Q: The target is rubrerythrin from Bacteroidales: MTHLSVSEERRNGVSQRGKYREELLRSQQGELDAVLMYQRLAKVVKTDKEREAFLQLAKEEGRHASVFHAYTQKALKPKKTMARIMPILYCLLGKKRLYKMIAKGEYDAAVGYEHLIADFPEVESVKNDEKRHGDIVSGLL

The starting nanobody, numbered sequentially along its chain, is: QVQLVESGGGLVQAEGSLRLSCLVSGDISGANVLGWYRQAPGKQREFVARITSDGNTLYADSVRGRFTISKDNSKKTLYLQMGSLQPEDTAVYYCRLFDDEIYWGQGTQVTVSS

The two are predicted to dock like this:
Amino acid sequence: MTHLSVSEERRNGVSQRGKYREELLRSQQGELDAVLMYQRLAKVVKTDKEREAFLQLAKEEGRHASVFHAYTQKALKPKKTMARIMPILYCLLGKKRLYKMIAKGEYDAAVGYEHLIADFPEVESVKNDEKRHGDIVSGLL
Amino acid sequence: QVQLVESGGGLVQAEGSLRLSCLVSGDISGANVLGWYRQAPGKQREFVARITSDGNTLYADSVRGRFTISKDNSKKTLYLQMGSLQPEDTAVYYCRLFDDEIYWGQGTQVTVSS
């Protein structure tokens, strides 16, 4: 997708209107949900190193949500689904499998943000952080 | 239809100051984000600063502390106060409005001589 596709379509008045808005809203929601997820993980992990890492990640996901909120200007409520599931997954899968799943989610988020950077340059720092988050979670094993 | 007209560019010596203005025509009420971008010769357009409808600001690292973005809603005008200018700030500066769609101005040239 080219960086001008939305502006090229605005002559139609409707066909591409809100394309970025919907994606920015989904990104904002995902970052907010991740805050709760990491806060919950910090409460169930067994070492101070893990706890401190997840609390820092929660803080950074909050900053990422603010990057998207600056454009959407819409208050969203974090969904508690992943936060509620995390203790269960921790027990069922063990930390090795769970952290690999979380790291993959972070890397996938980084890939997914790439196309936004041309029109929303501050998203590049969010993408780079998501890649680093994947490395941090992987490194806790 | 929204139009953006930048003004205030020009030639200035290093360490000098300049104030850019961007007059926004049309209705800008609601959730919109105003910003400044710049493009130096032979380079891609880069982010400089943006301000949200509720007044929150963000700056590129290269300009933080030297540039100040502000707006006056009654005058429908966005400002960029540029201080401590350096030759690497030389570029065409563009005003941008995001309000579900992206609108650009035509740009104003800023040239900083050493």
């Amino acid at each position: 997708m080219t960086h001008l596709s939305v502006s090229e379509e605005r002559r139609n008045g409707v066909s591409q209107r809100g394309k970025y808005r919907e994606e920015l809203l989904r990104s904002q929601q995902g970052e907010l949900d991740a805050v709760l997820m990491y806060q919950r993980l910090a409460k169930v992990v067994k070492t101070d190193k893990e706890r401190e890492a997840f609390l820092q990640l929660a803080k950074e996901e909050g900053r990422h949500a603010s990057v998207f909120h600056a454009y959407t200007q819409k208050a969203l409520k974090p969904k508690k689904t992943m936060a509620r599931i995390m203790p269960i997954l921790y027990c069922l899968l063990g930390k090795k499998r769970l952290y690999k799943m979380i790291a993959k989610g972070e890397y996938d988020a980084a890939v997914g943000y790439e196309h936004l950077i041309a029109d929303f340059p501050e998203v590049e720092s969010v993408k780079n952080d998501e890649k680093r988050h994947g490395d941090i979670v992987s490194g806790l094993l | 239809q929204v139009q953006l007209v930048e003004s205030g560019g020009g030639l200035v010596q290093a360490e000098g100051s300049l104030r850019l203005s961007c007059l926004v025509s049309g209705d800008i009420s609601g959730a919109n984000v105003l910003g400044w971008y710049r493009q130096a010769p032979g380079k891609q357009r880069e982010f400089v600063a943006r301000i949200t409808s509720d007044g929150n600001t963000l700056y590129a690292d290269s300009v933080r502390g030297r540039f100040t973005i502000s707006k006056d809603n009654s005058k429908k005008t966005l400002y960029l106060q540029m201080g401590s200018l350096q030759p690497e700030d030389t570029a065409v500066y563009y005003c941008r409005l995001f309000d579900d769609e992206i609108y650009w101005g035509q740009g104003t040239q800023v040239t900083v001589s050493s």

A: All structures and binding outcomes here are computational predictions, and none has been measured.

Q: What does F98->L, in the binder's CDR3, do?

A: It is predicted to weaken binding, so F98 stays. Its ring rests against the target's Y20, L24, Y71 and F120, whereas the leucine variant has no reliable placement. Leucine is also hydrophobic, but probably lacks the broad, flat face this largely aromatic patch favors.

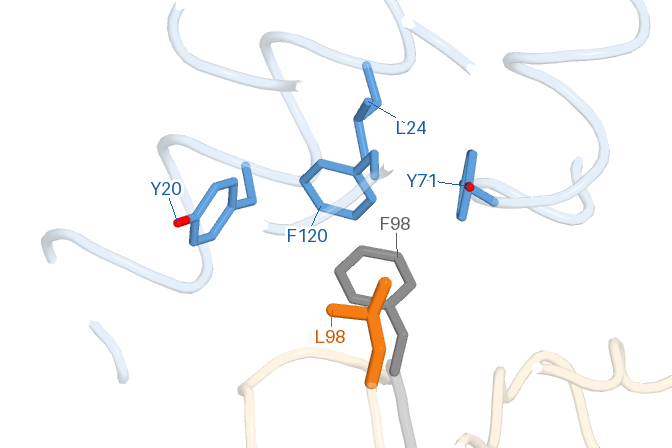
F98->L is shown with the old side chain gray, the new one orange, and target residues Y20, L24, Y71 and F120 blue. Each close-up shows one of several predicted models, with close polar atoms joined by dashes; the text counts only contacts that most of the models share.

Q: And I102->L, in the same loop?

A: This design is far more likely to bind, by the model, and becomes the parent sequence for the next round. Leucine keeps isoleucine's contacts with target Y20 and D119 and also reaches F120, perhaps because it branches farther from the backbone. The binder's framework Y37 and F47 now pack against target E122, with Y37 adding a hydrogen bond. In exchange, binder R50 loses its salt bridge to E122, binder L58 its packing there, and binder S53 its hydrogen bond to target Q73.

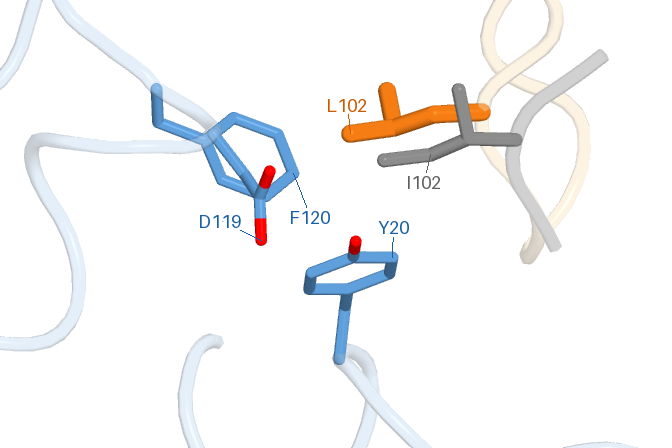
I102->L is shown beside target Y20, D119 and F120.

Q: What about R50->K, in CDR2?

A: Predicted binding weakens greatly, and R50 is kept. Arginine only grazes target A70 and Y71, yet with lysine the complex becomes uncertain. The charge is preserved, and such light contacts do not explain the loss.

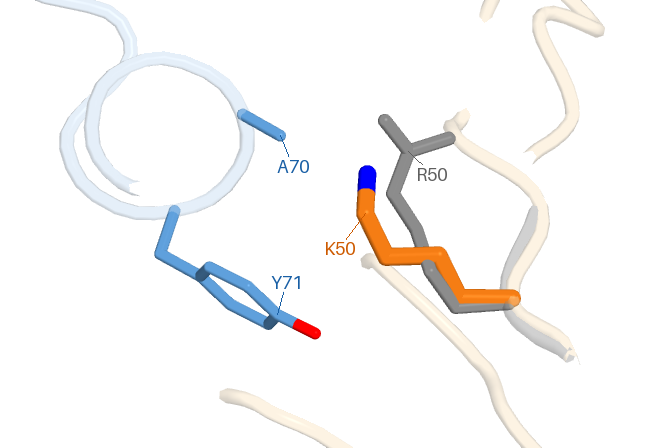
R50->K is overlaid on the earlier pose, near target A70 and Y71.

Q: How does D100->T, in CDR3, fare?

A: It makes binding far less likely, by the model, and is dropped. Aspartate forms a salt bridge with target R21, which neutral threonine merely lies against. The pose shifts: binder F98 meets R21 and binder S53 regains its hydrogen bond to target Q73, but framework Y37 and F47 let go of target E122. Losing the charge may unsettle the wider interface.

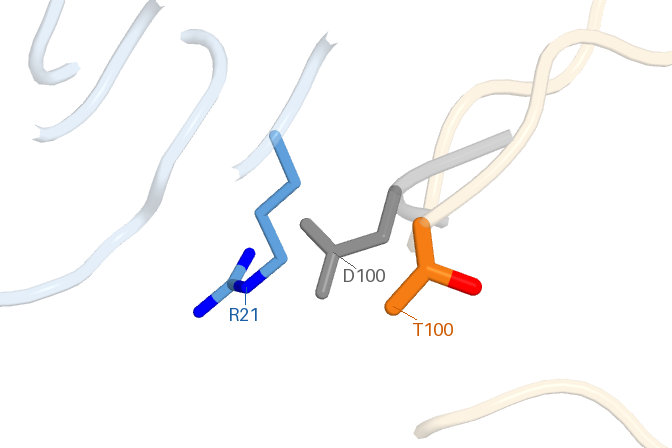
D100->T is shown with target R21, the old binder overlaid on the new pose.

Q: What happens with F98->Y?

A: It is predicted to strengthen binding and enters the parent sequence. Tyrosine keeps an aromatic ring against target Y71 and F120, though it leaves Y20 and L24. Binder R96 trades packing against F120 for Y71, while binder D100 and E101 lose salt bridges to target R21 and R17, respectively. With these losses, the contacts offer no clear reason for the gain.

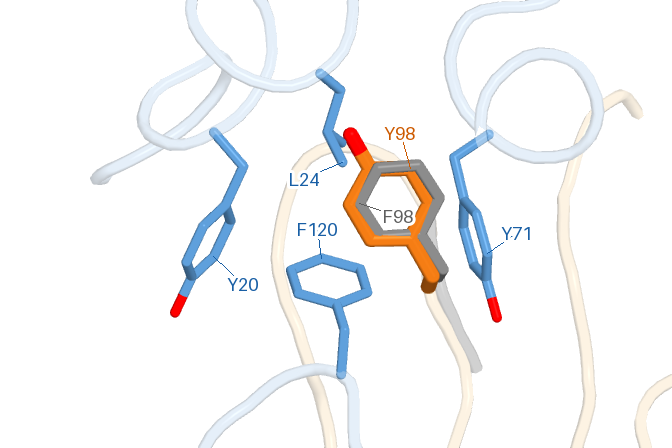
F98->Y is shown among target Y20, L24, Y71 and F120.

Q: What about R96->K, D99->Y and L102->P together, all in CDR3?

A: The design is more likely to bind, by the model, and all three carry forward. Like arginine, K96 packs against target Y71 and hydrogen bonds to it and to the backbone of D119, but it lacks the salt bridge to target E122. Y99 has no stable partner, whereas D99 makes a salt bridge and a backbone hydrogen bond with target R17. P102 holds target Y20 and D119 but releases F120.

In CDR1, N32 gains a hydrogen bond to the backbone of target Y71 and packing against Q73, and binder V33 reaches target A70. Proline may stiffen CDR3 helpfully, but no single replacement can take the credit.

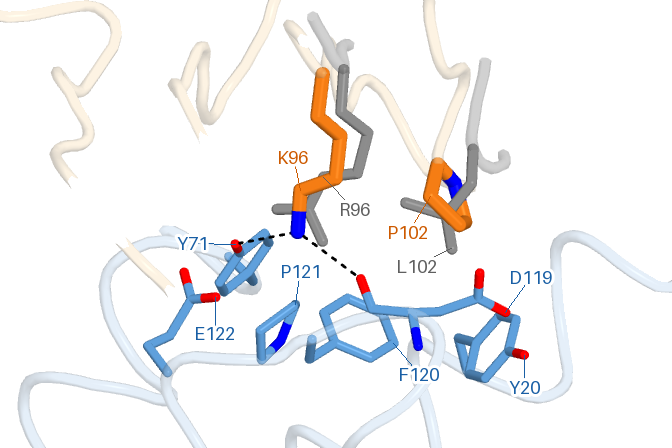
R96->K and L102->P are shown with target Y20, Y71, D119, F120, P121 and E122.

Q: What does P102->K do in the binder?

A: It is predicted to weaken binding sharply, so proline stays. Proline sits against target Y20 and D119, while the lysine variant finds no dependable docking. Although D119 is acidic, a long, flexible, positive side chain seems to suit this spot less than a compact nonpolar one.

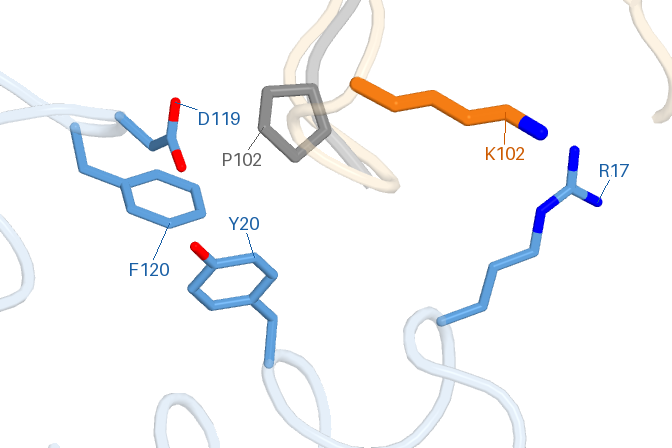
P102->K is overlaid on the earlier pose, near target R17, Y20, D119 and F120.

Q: And Y98->W, D100->S and E101->A, in CDR3?

A: Binding is far less likely, by the model, and the parent sequence stands. The variant cannot be placed with confidence. Tryptophan may be too bulky where Y98 meets target Y71 and F120, and serine cannot reproduce the salt bridge D100 now makes with target R17. Binder E101 has no lasting contact to lose, but the effects cannot be separated.

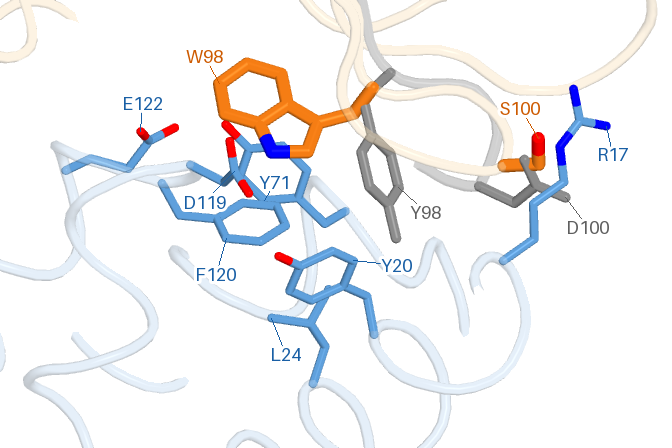
Y98->W and D100->S are overlaid on the earlier pose, with target R17, Y20, L24, Y71, D119, F120 and E122.

Q: What about N32->I, T52->Y and K96->L, one in each CDR?

A: Together they greatly weaken predicted binding and are discarded. No convincing complex emerges. Nonpolar side chains cannot supply the hydrogen bonds from binder N32 and K96 to target Y71, or from K96 to the target's D119 backbone. Tyrosine may also crowd target A70, where T52 rests.

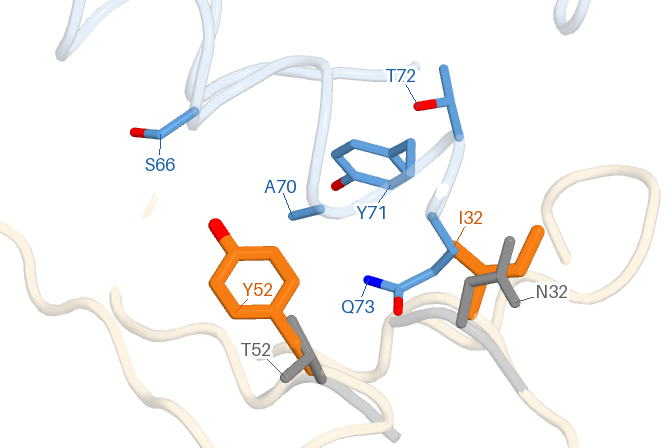
N32->I and T52->Y are overlaid on the earlier pose, with target S66, A70, Y71, T72 and Q73.

Q: How does the binder fare with N32->G, D100->G and E101->P?

A: It is much less likely to bind, by the model, so none is kept. The glycines remove side chains that engage target Y71 and Q73 from position 32, and R17 from position 100. Glycine next to proline could also reshape CDR3, though the binding geometry is too uncertain to tell.

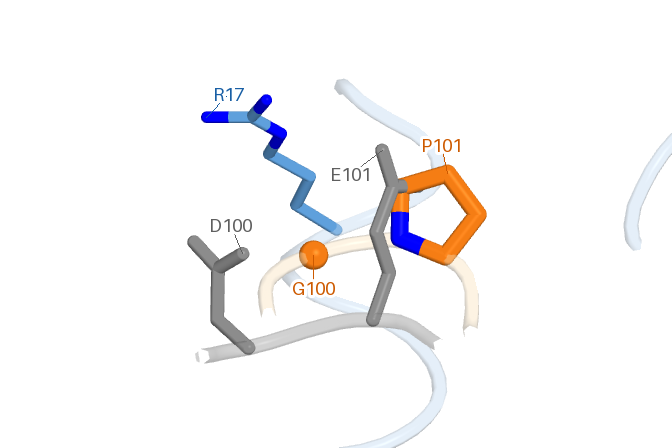
D100->G and E101->P are overlaid on the earlier pose, beside target R17.

Q: What comes of P102->R, in CDR3?

A: Predicted binding drops steeply, and P102 remains. Its packing against target Y20 and D119 gives way to an unresolved interface. This echoes lysine and supports the inference that long, positive side chains fit poorly here.

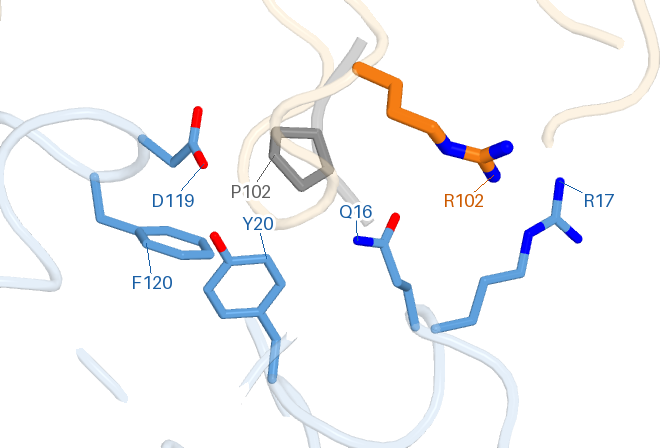
P102->R is overlaid on the earlier pose, near target Q16, R17, Y20, D119 and F120.

Q: And V33->L in CDR1, with K96->V and E101->Q in CDR3?

A: The set makes binding far less likely, by the model, and is left behind. There is no trustworthy pose to inspect. Valine cannot make K96's hydrogen bonds to target Y71 and the D119 backbone, and leucine may overfill V33's space against target A70 and Y71. Binder E101 lacks a steady partner, so its replacement is a less obvious suspect.

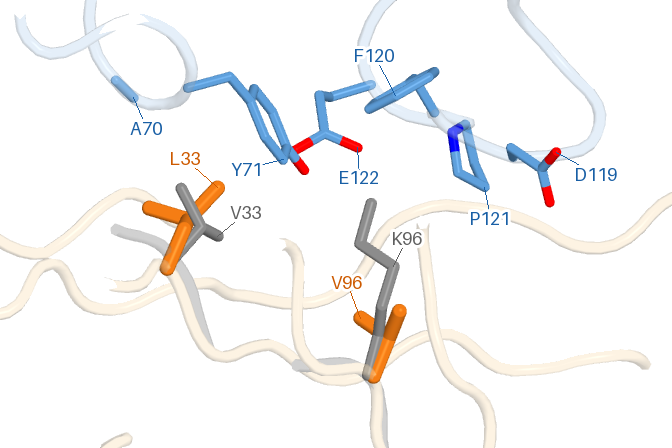
K96->V and V33->L are overlaid on the earlier pose, with target A70, Y71, D119, F120, P121 and E122.

Q: What does the binder's D100->N do alone?

A: It is predicted to weaken binding greatly, so aspartate stays. D100 packs against target R17 and forms a salt bridge with it, while asparagine only brushes R17 and R21. Binder K96 also loses its packing against target Y71. Asparagine is nearly the same size but neutral, which suggests, as threonine does, that the negative charge matters.

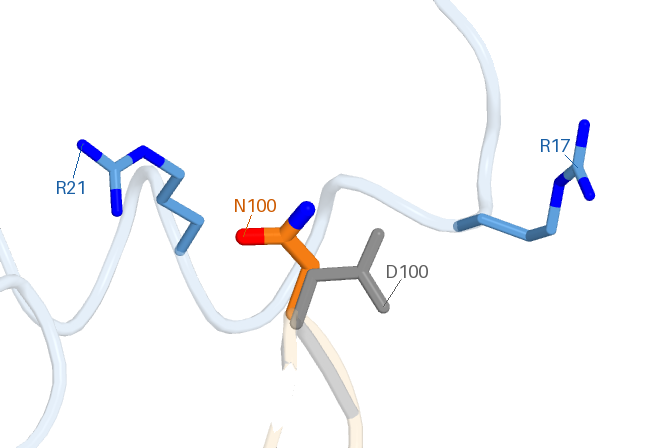
D100->N is shown beside target R17 and R21.

Q: What about S53->T, in CDR2?

A: Predicted binding is about the same, and the parent sequence keeps serine. S53 just skims target Q73, and threonine makes no persistent contact, so there is probably little at stake in this small change at the rim.

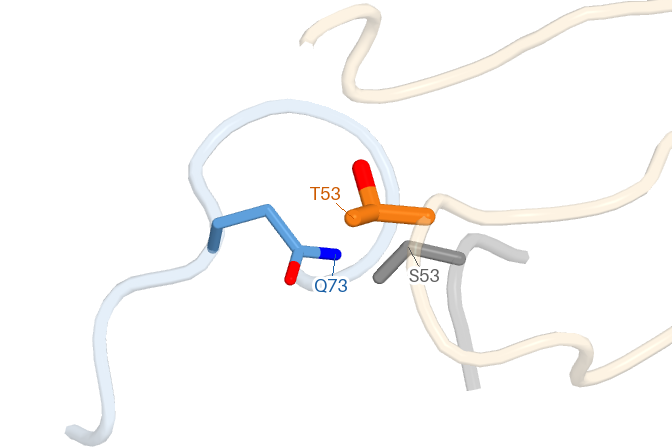
S53->T is shown near target Q73.

Q: How about N32->L, T52->N and D100->N, across the CDRs?

A: This variant is far less likely to bind, by the model, and is not adopted. Its position on the target is unclear. D100->N, which removes the salt bridge to target R17, is already costly alone. The round therefore says little about disturbing N32's contacts with target Y71 and Q73, or T52's with target A70.

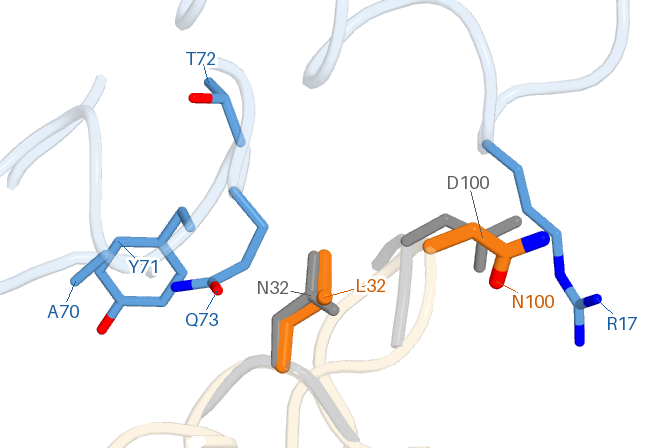
N32->L and D100->N are overlaid on the earlier pose, with target R17, A70, Y71, T72 and Q73.

Q: And Y98->F, E101->Y and P102->I, in CDR3?

A: They are predicted to weaken binding severely, leaving the parent sequence unchanged. No credible arrangement replaces Y98's packing against target Y71 and F120, or P102's against target Y20 and D119. Restoring the starting residues at both positions may undo earlier gains, but a bulky ring in place of the unengaged E101 could also contribute.

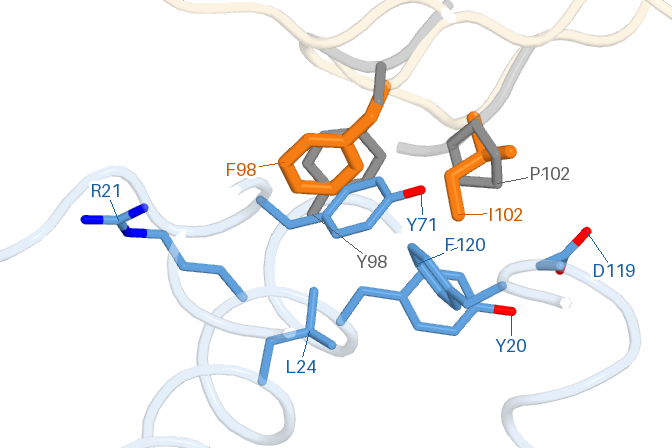
Y98->F and P102->I are overlaid on the earlier pose, with target Y20, R21, L24, Y71, D119 and F120.

Q: What happens to the binder with K96->R alone?

A: It becomes much less likely to bind, by the model, so lysine stays. K96 hydrogen bonds to target Y71 and the D119 backbone. Arginine makes those same bonds in an earlier parent sequence, yet here yields no settled pose. The preference probably depends on context: a loop carrying Y99 and P102 may no longer accommodate the larger group.

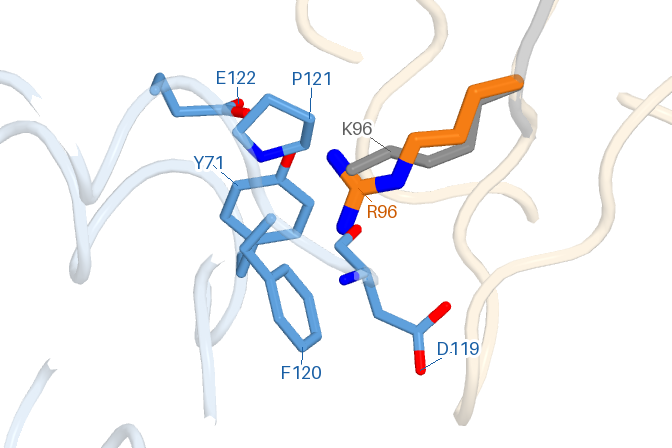
K96->R is overlaid on the earlier pose, near target Y71, D119, F120, P121 and E122.

Q: What about N32->F in CDR1, with T52->N and S53->A in CDR2?

A: Predicted binding is far weaker, and the replacements are dropped. The modelled interface is unreliable. Phenylalanine cannot mimic N32's hydrogen bond to the target's Y71 backbone and may crowd Q73. Asparagine may fit target A70 less well than T52, while binder S53 has only a faint contact with Q73 to lose. No cause is isolated.

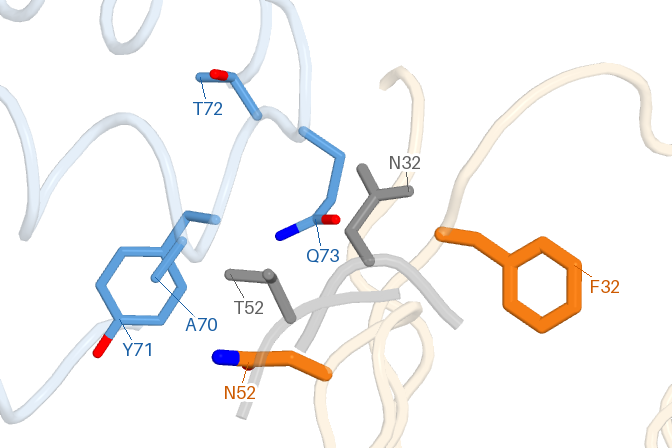
N32->F and T52->N are shown with target A70, Y71, T72 and Q73.

Q: Which design comes out best overall?

A: The one carrying R96->K, F98->Y, D99->Y and I102->P. It has a confidently predicted interface and is far more likely to bind than the start, by the model.

Its sequence is: QVQLVESGGGLVQAEGSLRLSCLVSGDISGANVLGWYRQAPGKQREFVARITSDGNTLYADSVRGRFTISKDNSKKTLYLQMGSLQPEDTAVYYCKLYYDEPYWGQGTQVTVSS

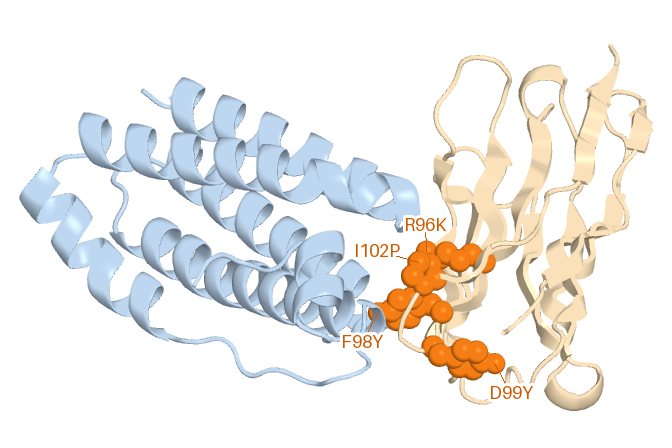
The whole final complex is shown with the target pale blue, the binder pale orange, and side chains that differ from the start as orange spheres.

Q: What does this target want from a binder?

A: The predictions favor a CDR3 with tyrosine at 98 against target Y71 and F120, a negative charge at 100 facing target R17, and a compact nonpolar residue at 102 against target Y20 and D119. In this loop, they favor lysine at 96, bonding to target Y71 and the D119 backbone.

Binder N32, V33, R50 and T52 cover the target's A70, Y71 and Q73, although positions 32, 33 and 52 are never tested alone. The framework contributes aromatic side chains: Y37 and F47 lie against target P121 and E122, and W104 against target D119 and P121.

The predictions argue against leucine at binder position 98, a neutral residue at 100, and long positive side chains at 102. They also caution against treating lysine and arginine as interchangeable at 50 or 96, where keeping the charge is not enough.